# Side-chain changes in a minibinder against a Tol-pal system protein

The target was a Tol-pal system protein from Pseudomonadota, or possibly one domain of it.

Target sequence: MRSRLVIAIALFLFISNSYAQDPNDDLEDRIRSLEAAVATLDTRLATRTTTGAGSLDTSVAGLSVQHRIDDLERQVENLARRMTTLQRQVDQAGRDASSAIREAEAARRDARDALMRAR

Starting minibinder: MSEKEEAKLLKLILQFFKKKLEILELMLELYKVPPDSPEAKRIRKKIKKVAAKQEKIFFKIIEIL

The two are predicted to dock like this:
Amino acid sequence: MRSRLVIAIALFLFISNSYAQDPNDDLEDRIRSLEAAVATLDTRLATRTTTGAGSLDTSVAGLSVQHRIDDLERQVENLARRMTTLQRQVDQAGRDASSAIREAEAARRDARDALMRAR
Amino acid sequence: MSEKEEAKLLKLILQFFKKKLEILELMLELYKVPPDSPEAKRIRKKIKKVAAKQEKIFFKIIEIL
């Protein structure tokens, strides 16, 4: 259970790190704040993992809550898989769009050069 | 961290991922239209709005962690 929570947090941090690539000044100040918070979280997660590794036995009293947590973890994992697939599709569509733009620019250049030579 | 806090954190992470999926779907739609079109501008505006909502969720997650 705790290892799945750590995985979910790691995926959240990995995906959040993509915001660091935005060159917008207003967003850059927020990214710096987020990076500081991530460093703090990394320390907290290391401390919590050490504590958690030594502590938890089964708790039958929390079966209903445990079922809800397990269901939420399953949904997060499912969304993470869907997100990975969709990200690949977006990346491919972006590459295809860039190639089409480059082809159009080359065709425009070739047409200009042909006009110049015809004169 | 209590089980109640753990459940809250997982729900926020779930909401964060749902917003990311919305953005990715909008980016796919964006690539289907001419980049200088009014439709592309509308889609970019919507992406910015969803990203703003996602950012609010991010800060809520950070405050718990």

All structures and effects on binding described here came from computation, and none from measurement.

1. The first change, p.Ile61Val, shortened a side chain on the binder's second helix that rested against target Phe12. The variant came out about level with the starting design in the prediction and was not kept. Valine still reached Phe12, and binder Ile13 now met that ring too, which suggested that isoleucine's extra carbon was dispensable.

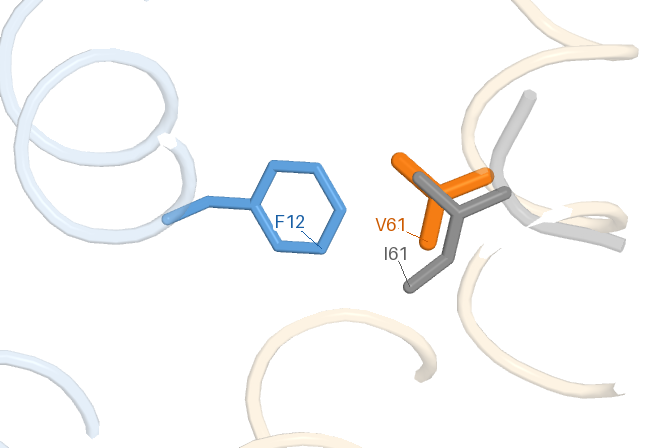
The binder change p.Ile61Val beside target Phe12, with the old side chain in gray, the new one in orange and the target residue in blue. Throughout, dashed lines are the polar contacts of just the one model drawn; a bond that most other predictions lack is treated as absent in the text.

2. In the first helix, p.Tyr31Met replaced a ring that lay over target Ala93 and Gly94. This was predicted to weaken binding, and the starting design stood. The variant could not be placed reliably on the target, so its contacts were unknown. Alanine and glycine leave a shallow patch on a helix, which a flat ring may have covered better than a flexible chain.

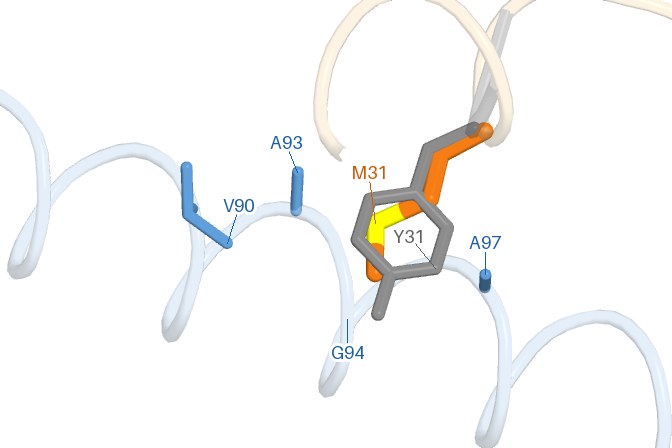
The p.Tyr31Met variant laid onto the earlier design's pose, with target Val90, Ala93, Gly94 and Ala97.

3. The double change p.Leu28Ala/p.Glu55Ala affected both binder helices. Leu28 had touched target Leu86, Gln89 and Val90, while Glu55 had formed a salt bridge with target Arg30. The pair came out behind in the prediction and was dropped. No dependable model of the complex emerged. Loss of hydrophobic surface, of the charge pair, or of both could have been responsible.

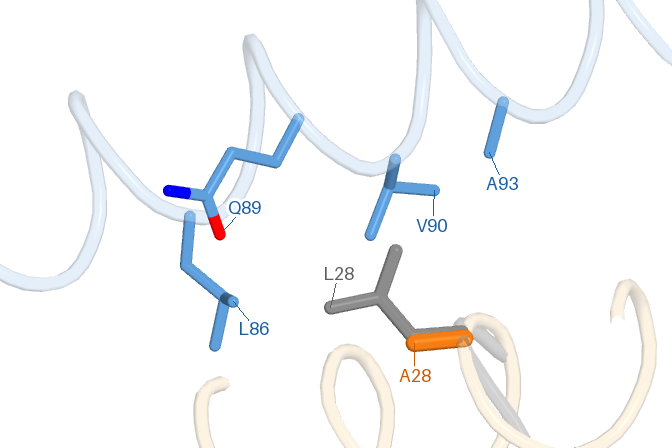
The p.Leu28Ala change, overlaid on the earlier design's pose, near target Leu86, Gln89, Val90 and Ala93.

4. Near the start of the first helix, p.Glu3Asp shortened an acidic residue lying against target Val65 and Ile69. Predicted binding was essentially unchanged, so glutamate stayed. Aspartate retained both neighbours, and binder Ile13 gained contact with target Val76. Neither acid seemed to have an advantage on this nonpolar patch.

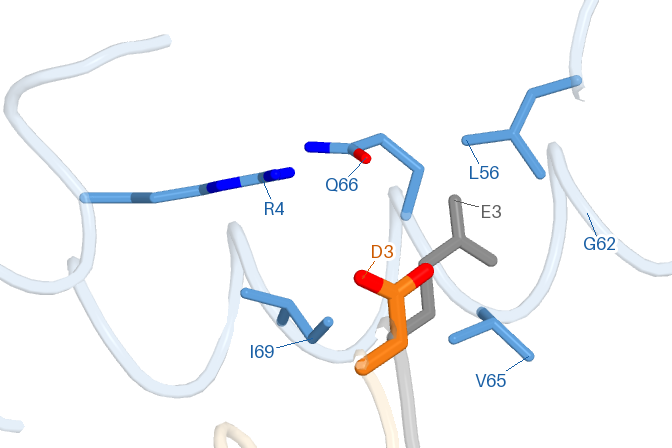
The p.Glu3Asp change with nearby target residues, including Val65, Gln66 and Ile69.

5. One helical turn along, p.Ala7Glu replaced an alanine that only grazed target Ile69 and Leu72. The change was predicted to strengthen binding, and the variant became the running best. Glu7 lay against target Arg68 and formed a salt bridge with it. Reaching this positive charge probably outweighed the contacts lost elsewhere, between binder Phe58 and target Leu34 and between binder Leu65 and target Leu41.

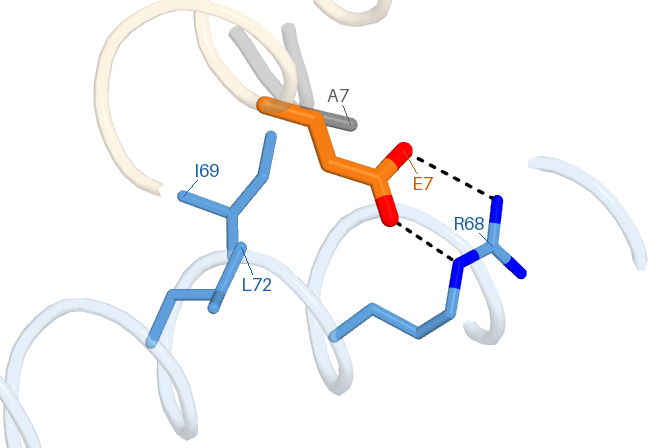
The p.Ala7Glu change beside target Arg68, Ile69 and Leu72.

6. With Glu7 in place, p.Glu3Met exchanged the binder glutamate next to target Val65 and Ile69 for an uncharged residue. This design came out ahead in the prediction and was carried forward. Methionine kept those contacts and extended to target Asp57 and Gln66. A long nonpolar chain plausibly suited valine and isoleucine better than either acid had, and could approach Asp57 without repulsion.

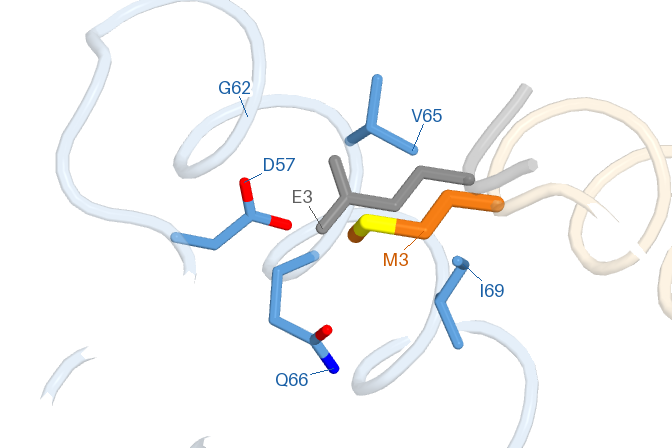
The p.Glu3Met change among target Asp57, Gly62, Val65, Gln66 and Ile69.

7. Two first-helix residues were enlarged in p.Leu10Tyr/p.Tyr31Trp. Leu10 had nestled among target Leu5, Ile69, Leu72 and Glu73, and Tyr31 had covered target Ala93 and Gly94. The prediction put the variant far behind the running best, and both changes were discarded. Trp31 added target Ala97, but Tyr10 lost Leu5. Binder Met3 also left Ile69, and binder Phe17 left target Leu11 and Ile15, although binder Glu6 gained a salt bridge to target Arg48. A bulky tyrosine may have disturbed the fit of the helix, but its effect could not be separated from that of the tryptophan.

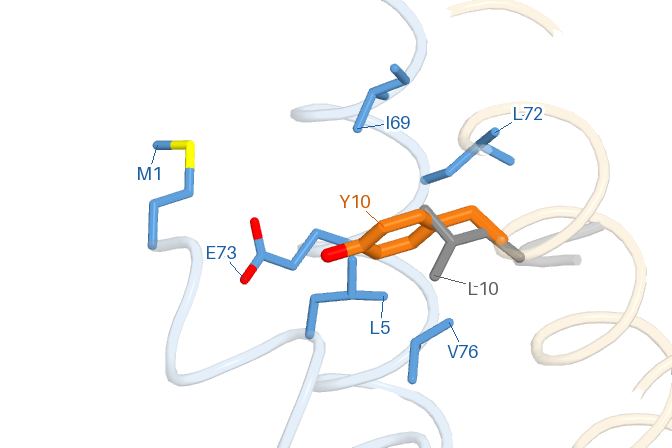
The p.Leu10Tyr change with surrounding target residues, including Leu5, Ile69, Leu72 and Glu73.

8. The pair p.Met27Gln/p.Ile62Asp made a position on each binder helix polar. Met27 had touched target Val90, and Ile62 target Arg30 and Leu34. Predicted binding remained about the same, and neither change was adopted. Gln27 still met Val90, while Asp62 kept Leu34 and formed a salt bridge with Arg30. Both changes may have been neutral, or a gain from one may have offset a cost from the other.

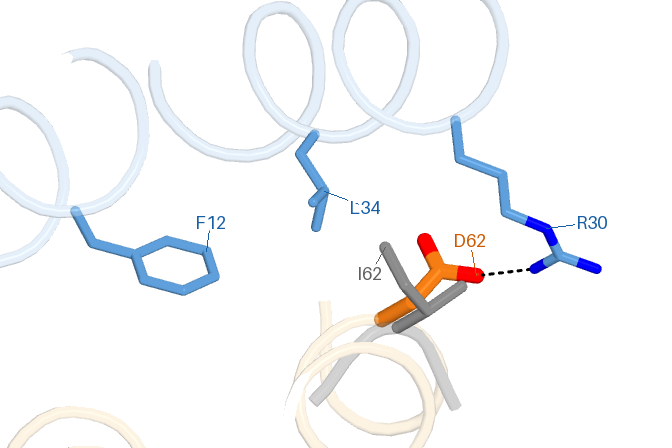
The p.Ile62Asp change near target Phe12, Arg30 and Leu34.

9. In p.Leu24Trp, a large ring replaced a first-helix leucine seated against target Leu86, Gln87 and Val90. Binding was predicted to weaken, so leucine was retained. Tryptophan held the same neighbours and added target Met83, while Leu86 gained contact with binder Leu21 and lost it with binder Leu28. In this setting, accommodating the ring may have cost more than its added surface returned.

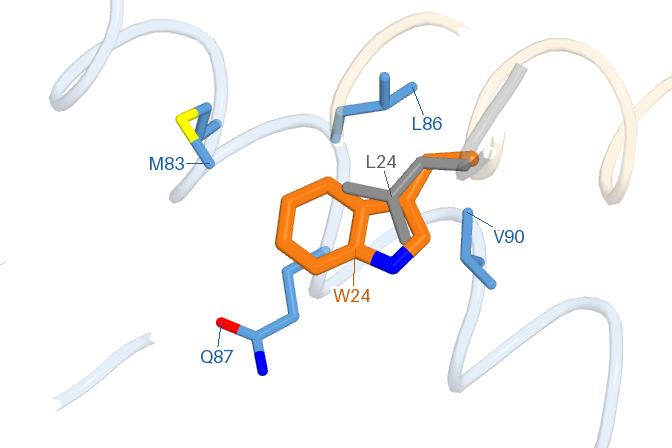
The p.Leu24Trp change against target Met83, Leu86, Gln87 and Val90.

10. The changes p.Leu14Ala/p.Lys20Arg both fell in the first helix, where Leu14 had contacted target Gln75, Val76 and Leu79, and Lys20 target Met83. Together they came out ahead in the prediction, giving a new running best. Ala14 scarcely reached the leucine's former partners, and binder Leu21 lost Leu79. Arg20, however, kept Met83, leaned on target Tyr19 and hydrogen-bonded to target Gln87. Arginine's broad guanidinium group offered a plausible explanation, but neither change was tested alone.

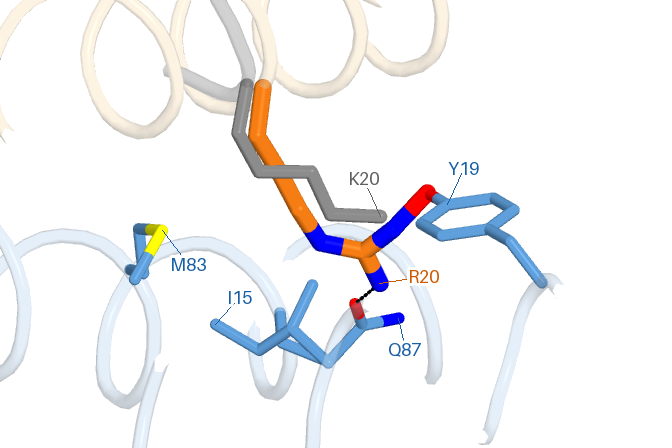
The p.Lys20Arg change among target Ile15, Tyr19, Met83 and Gln87.

11. The change p.Leu24Trp was then made in the design carrying Ala14 and Arg20, where Leu24 still touched target Leu86, Gln87 and Val90. It was predicted to weaken binding greatly and was not kept. The ring again added target Met83, and binder Arg20 lost its hydrogen bond to Gln87. New contacts elsewhere, including binder Phe59 with target Arg30, evidently did not compensate. Tryptophan and arginine, a turn apart, may have competed for space in this pose.

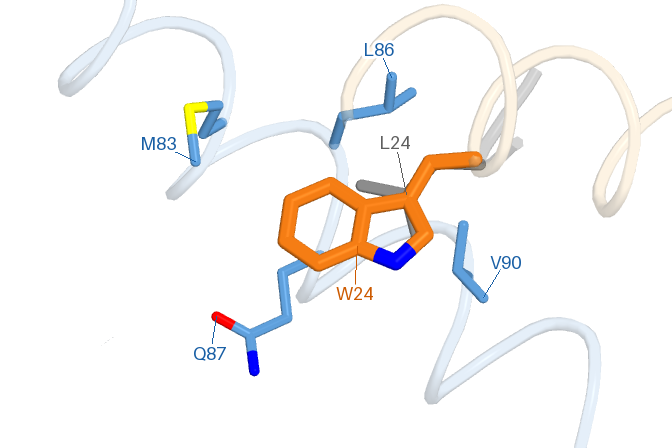
The p.Leu24Trp change with target Met83, Leu86, Gln87 and Val90.

12. On the second helix, p.Ile62Glu replaced an isoleucine that by now had no consistent partner on the target. The prediction showed no clear difference, and the running best stood. Glu62 touched target Leu34 and formed a salt bridge with target Arg30, and binder Glu6 paired with target Arg48. Such additions need not bring a net benefit, perhaps because charged groups give up favorable interactions with water when they pair.

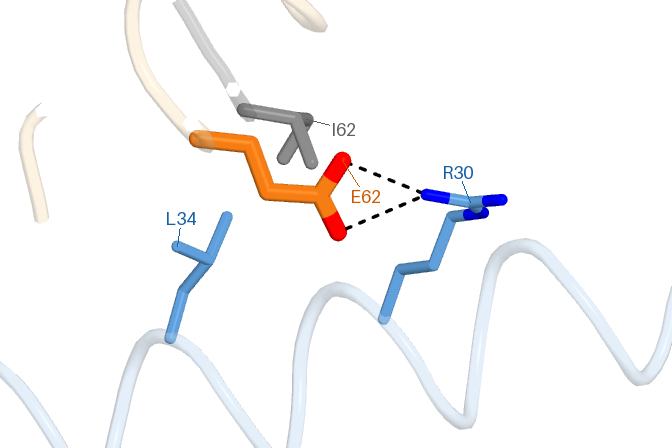
The p.Ile62Glu change beside target Arg30 and Leu34.

13. The two preceding changes were combined as p.Leu24Trp/p.Ile62Glu, replacing the leucine on target Leu86, Gln87 and Val90 and the disengaged isoleucine. The combination was predicted to strengthen binding and became the running best. Trp24 kept the leucine's neighbours and now reached target Tyr19 as well as Met83, while Glu62 bridged to target Arg30. Binder Arg20 again lost its bond to Gln87, but hydrogen-bonded to the backbone of Tyr19. Since neither change had helped alone, they appeared to cooperate, possibly because the salt bridge favored a pose in which tryptophan could meet Tyr19.

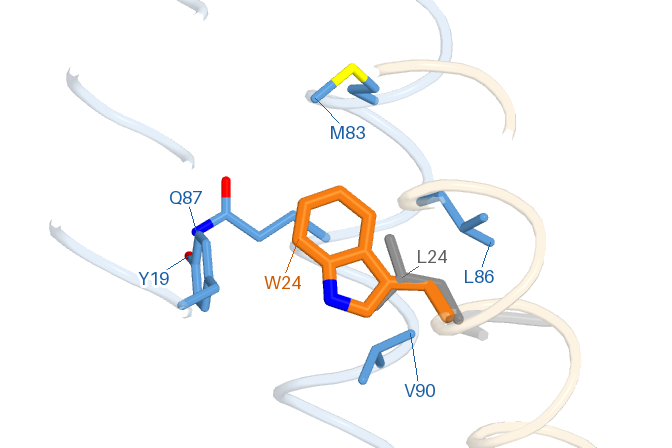
The p.Leu24Trp change among target Tyr19, Met83, Leu86, Gln87 and Val90.

14. A turn beyond binder Trp24, p.Met27Lys introduced a positive charge where methionine had rested on target Val90. The variant came out far behind in the prediction and was set aside. Lysine still touched Val90, but several other contacts shifted, and binder Arg20 lost its bond to the backbone of target Tyr19. Glutamine had been tolerated here in an earlier double change, so the likelier problem was charge, placed against a nonpolar residue.

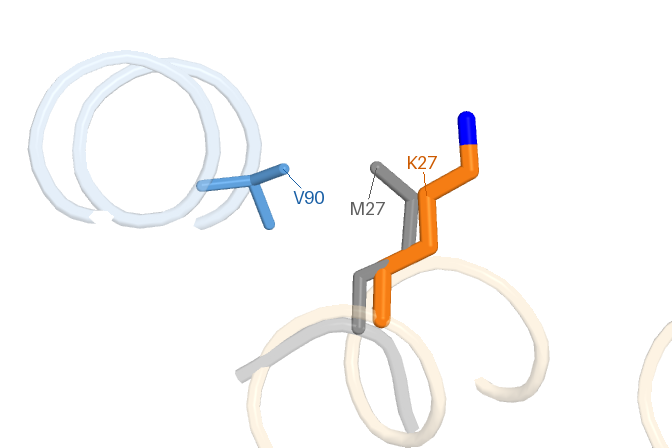
The p.Met27Lys change next to target Val90.

15. At the end of the second helix, p.Ile64Thr altered a residue that merely brushed target Arg44. Predicted binding held about steady, and isoleucine remained. Threonine found no lasting partner, and binder Leu9 lost contact with target Ile9. Position 64 was probably too peripheral for this exchange to matter.

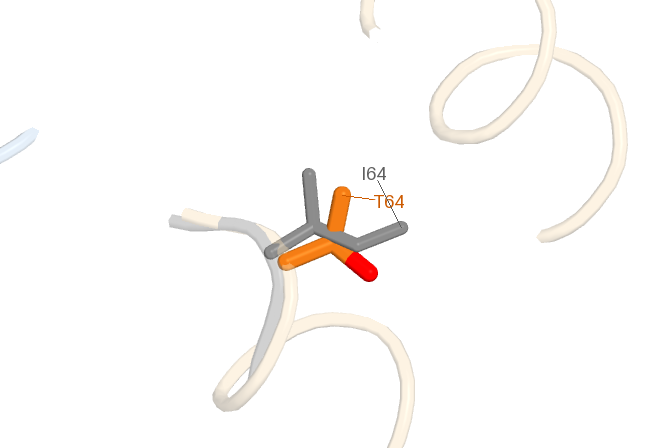
The p.Ile64Thr change, with no target residue near enough to be drawn.

16. The change p.Lys32Ala removed a first-helix lysine that made no regular contact with the target. A large weakening of binding was predicted, and lysine was kept. Alanine likewise had no steady partner, yet binder Leu9, Ala51 and Glu62 lost their packing against target Leu5, Gln21 and Arg30, respectively. Local contacts did not explain the result, although an indirect effect on the binder's fold or charge balance was possible.

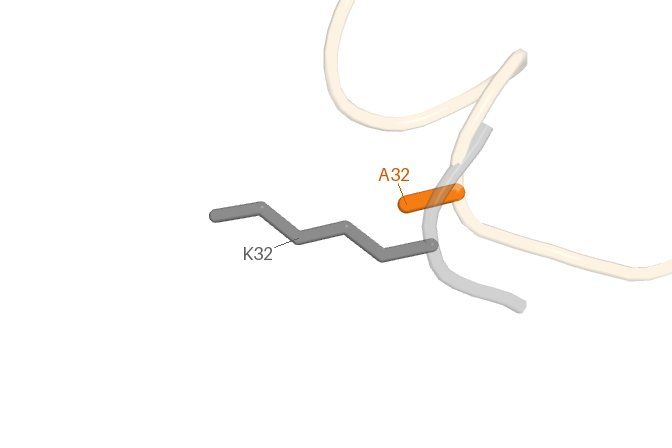
The p.Lys32Ala change, with no target residue within drawing range.

17. With p.Ile61Tyr, an aromatic side chain replaced the second-helix isoleucine that lay on target Phe12. This variant fell far behind the running best in the prediction and was not adopted. Tyrosine gave up Phe12 and only skimmed target Leu34, Val38 and Leu41. Binder Leu9, Ile13 and Phe16 also parted from target Ile9, Ala8 and Ile15, respectively. Given that valine had been tolerated, the site seemed to suit a compact aliphatic residue and to lack room for a large ring with a polar tip.

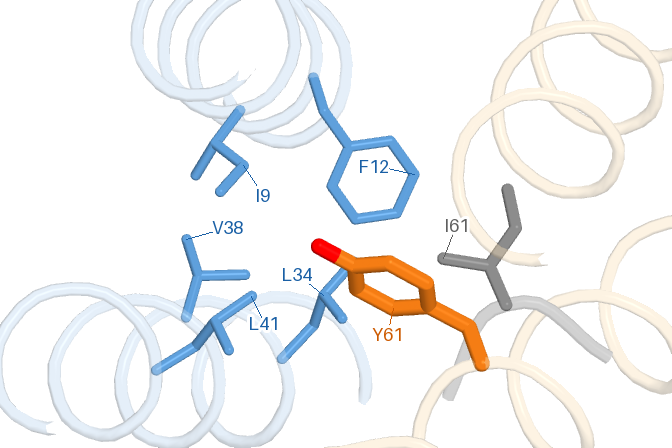
The p.Ile61Tyr change near target Ile9, Phe12, Leu34, Val38 and Leu41.

The best design overall was that of trial 13, which came out far ahead of the starting design in the prediction. It carried p.Glu3Met/p.Ala7Glu/p.Leu14Ala/p.Lys20Arg/p.Leu24Trp/p.Ile62Glu.

Final sequence: MSMKEEEKLLKLIAQFFKKRLEIWELMLELYKVPPDSPEAKRIRKKIKKVAAKQEKIFFKIEEIL

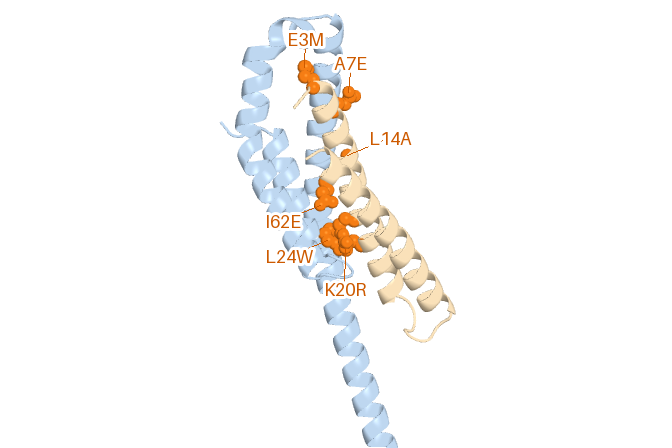
The whole final complex, with the target in pale blue, the binder in pale orange and the side chains that differ from the start as orange spheres.

The predictions favored a long, mostly hydrophobic face on the binder's first helix. This ran from Met3 on target Val65 and Ile69, through Leu10 on target Leu5 and Leu72, and Phe17 and Leu21 around target Met83, to Met27 and Leu28 on target Val90 and the Tyr31 ring over target Ala93 and Gly94. From the second helix, Phe58 and a compact aliphatic residue at position 61 covered target Phe12. Among charged residues, glutamate at binder position 7, facing target Arg68, was favored by itself. Other preferences were seen only in pairs: binder Arg20 near target Tyr19 came with Ala14, and binder Trp24 helped only when Glu62 faced target Arg30.

In the binder, the predictions argued against Trp24 without that glutamate, lysine at 27, methionine at 31 and tyrosine at 61. They also disfavored enlarging positions 10 and 31 together, trimming 28 and 55 together to alanine, and replacing Lys32 with alanine, even though that lysine had no steady contact with the target.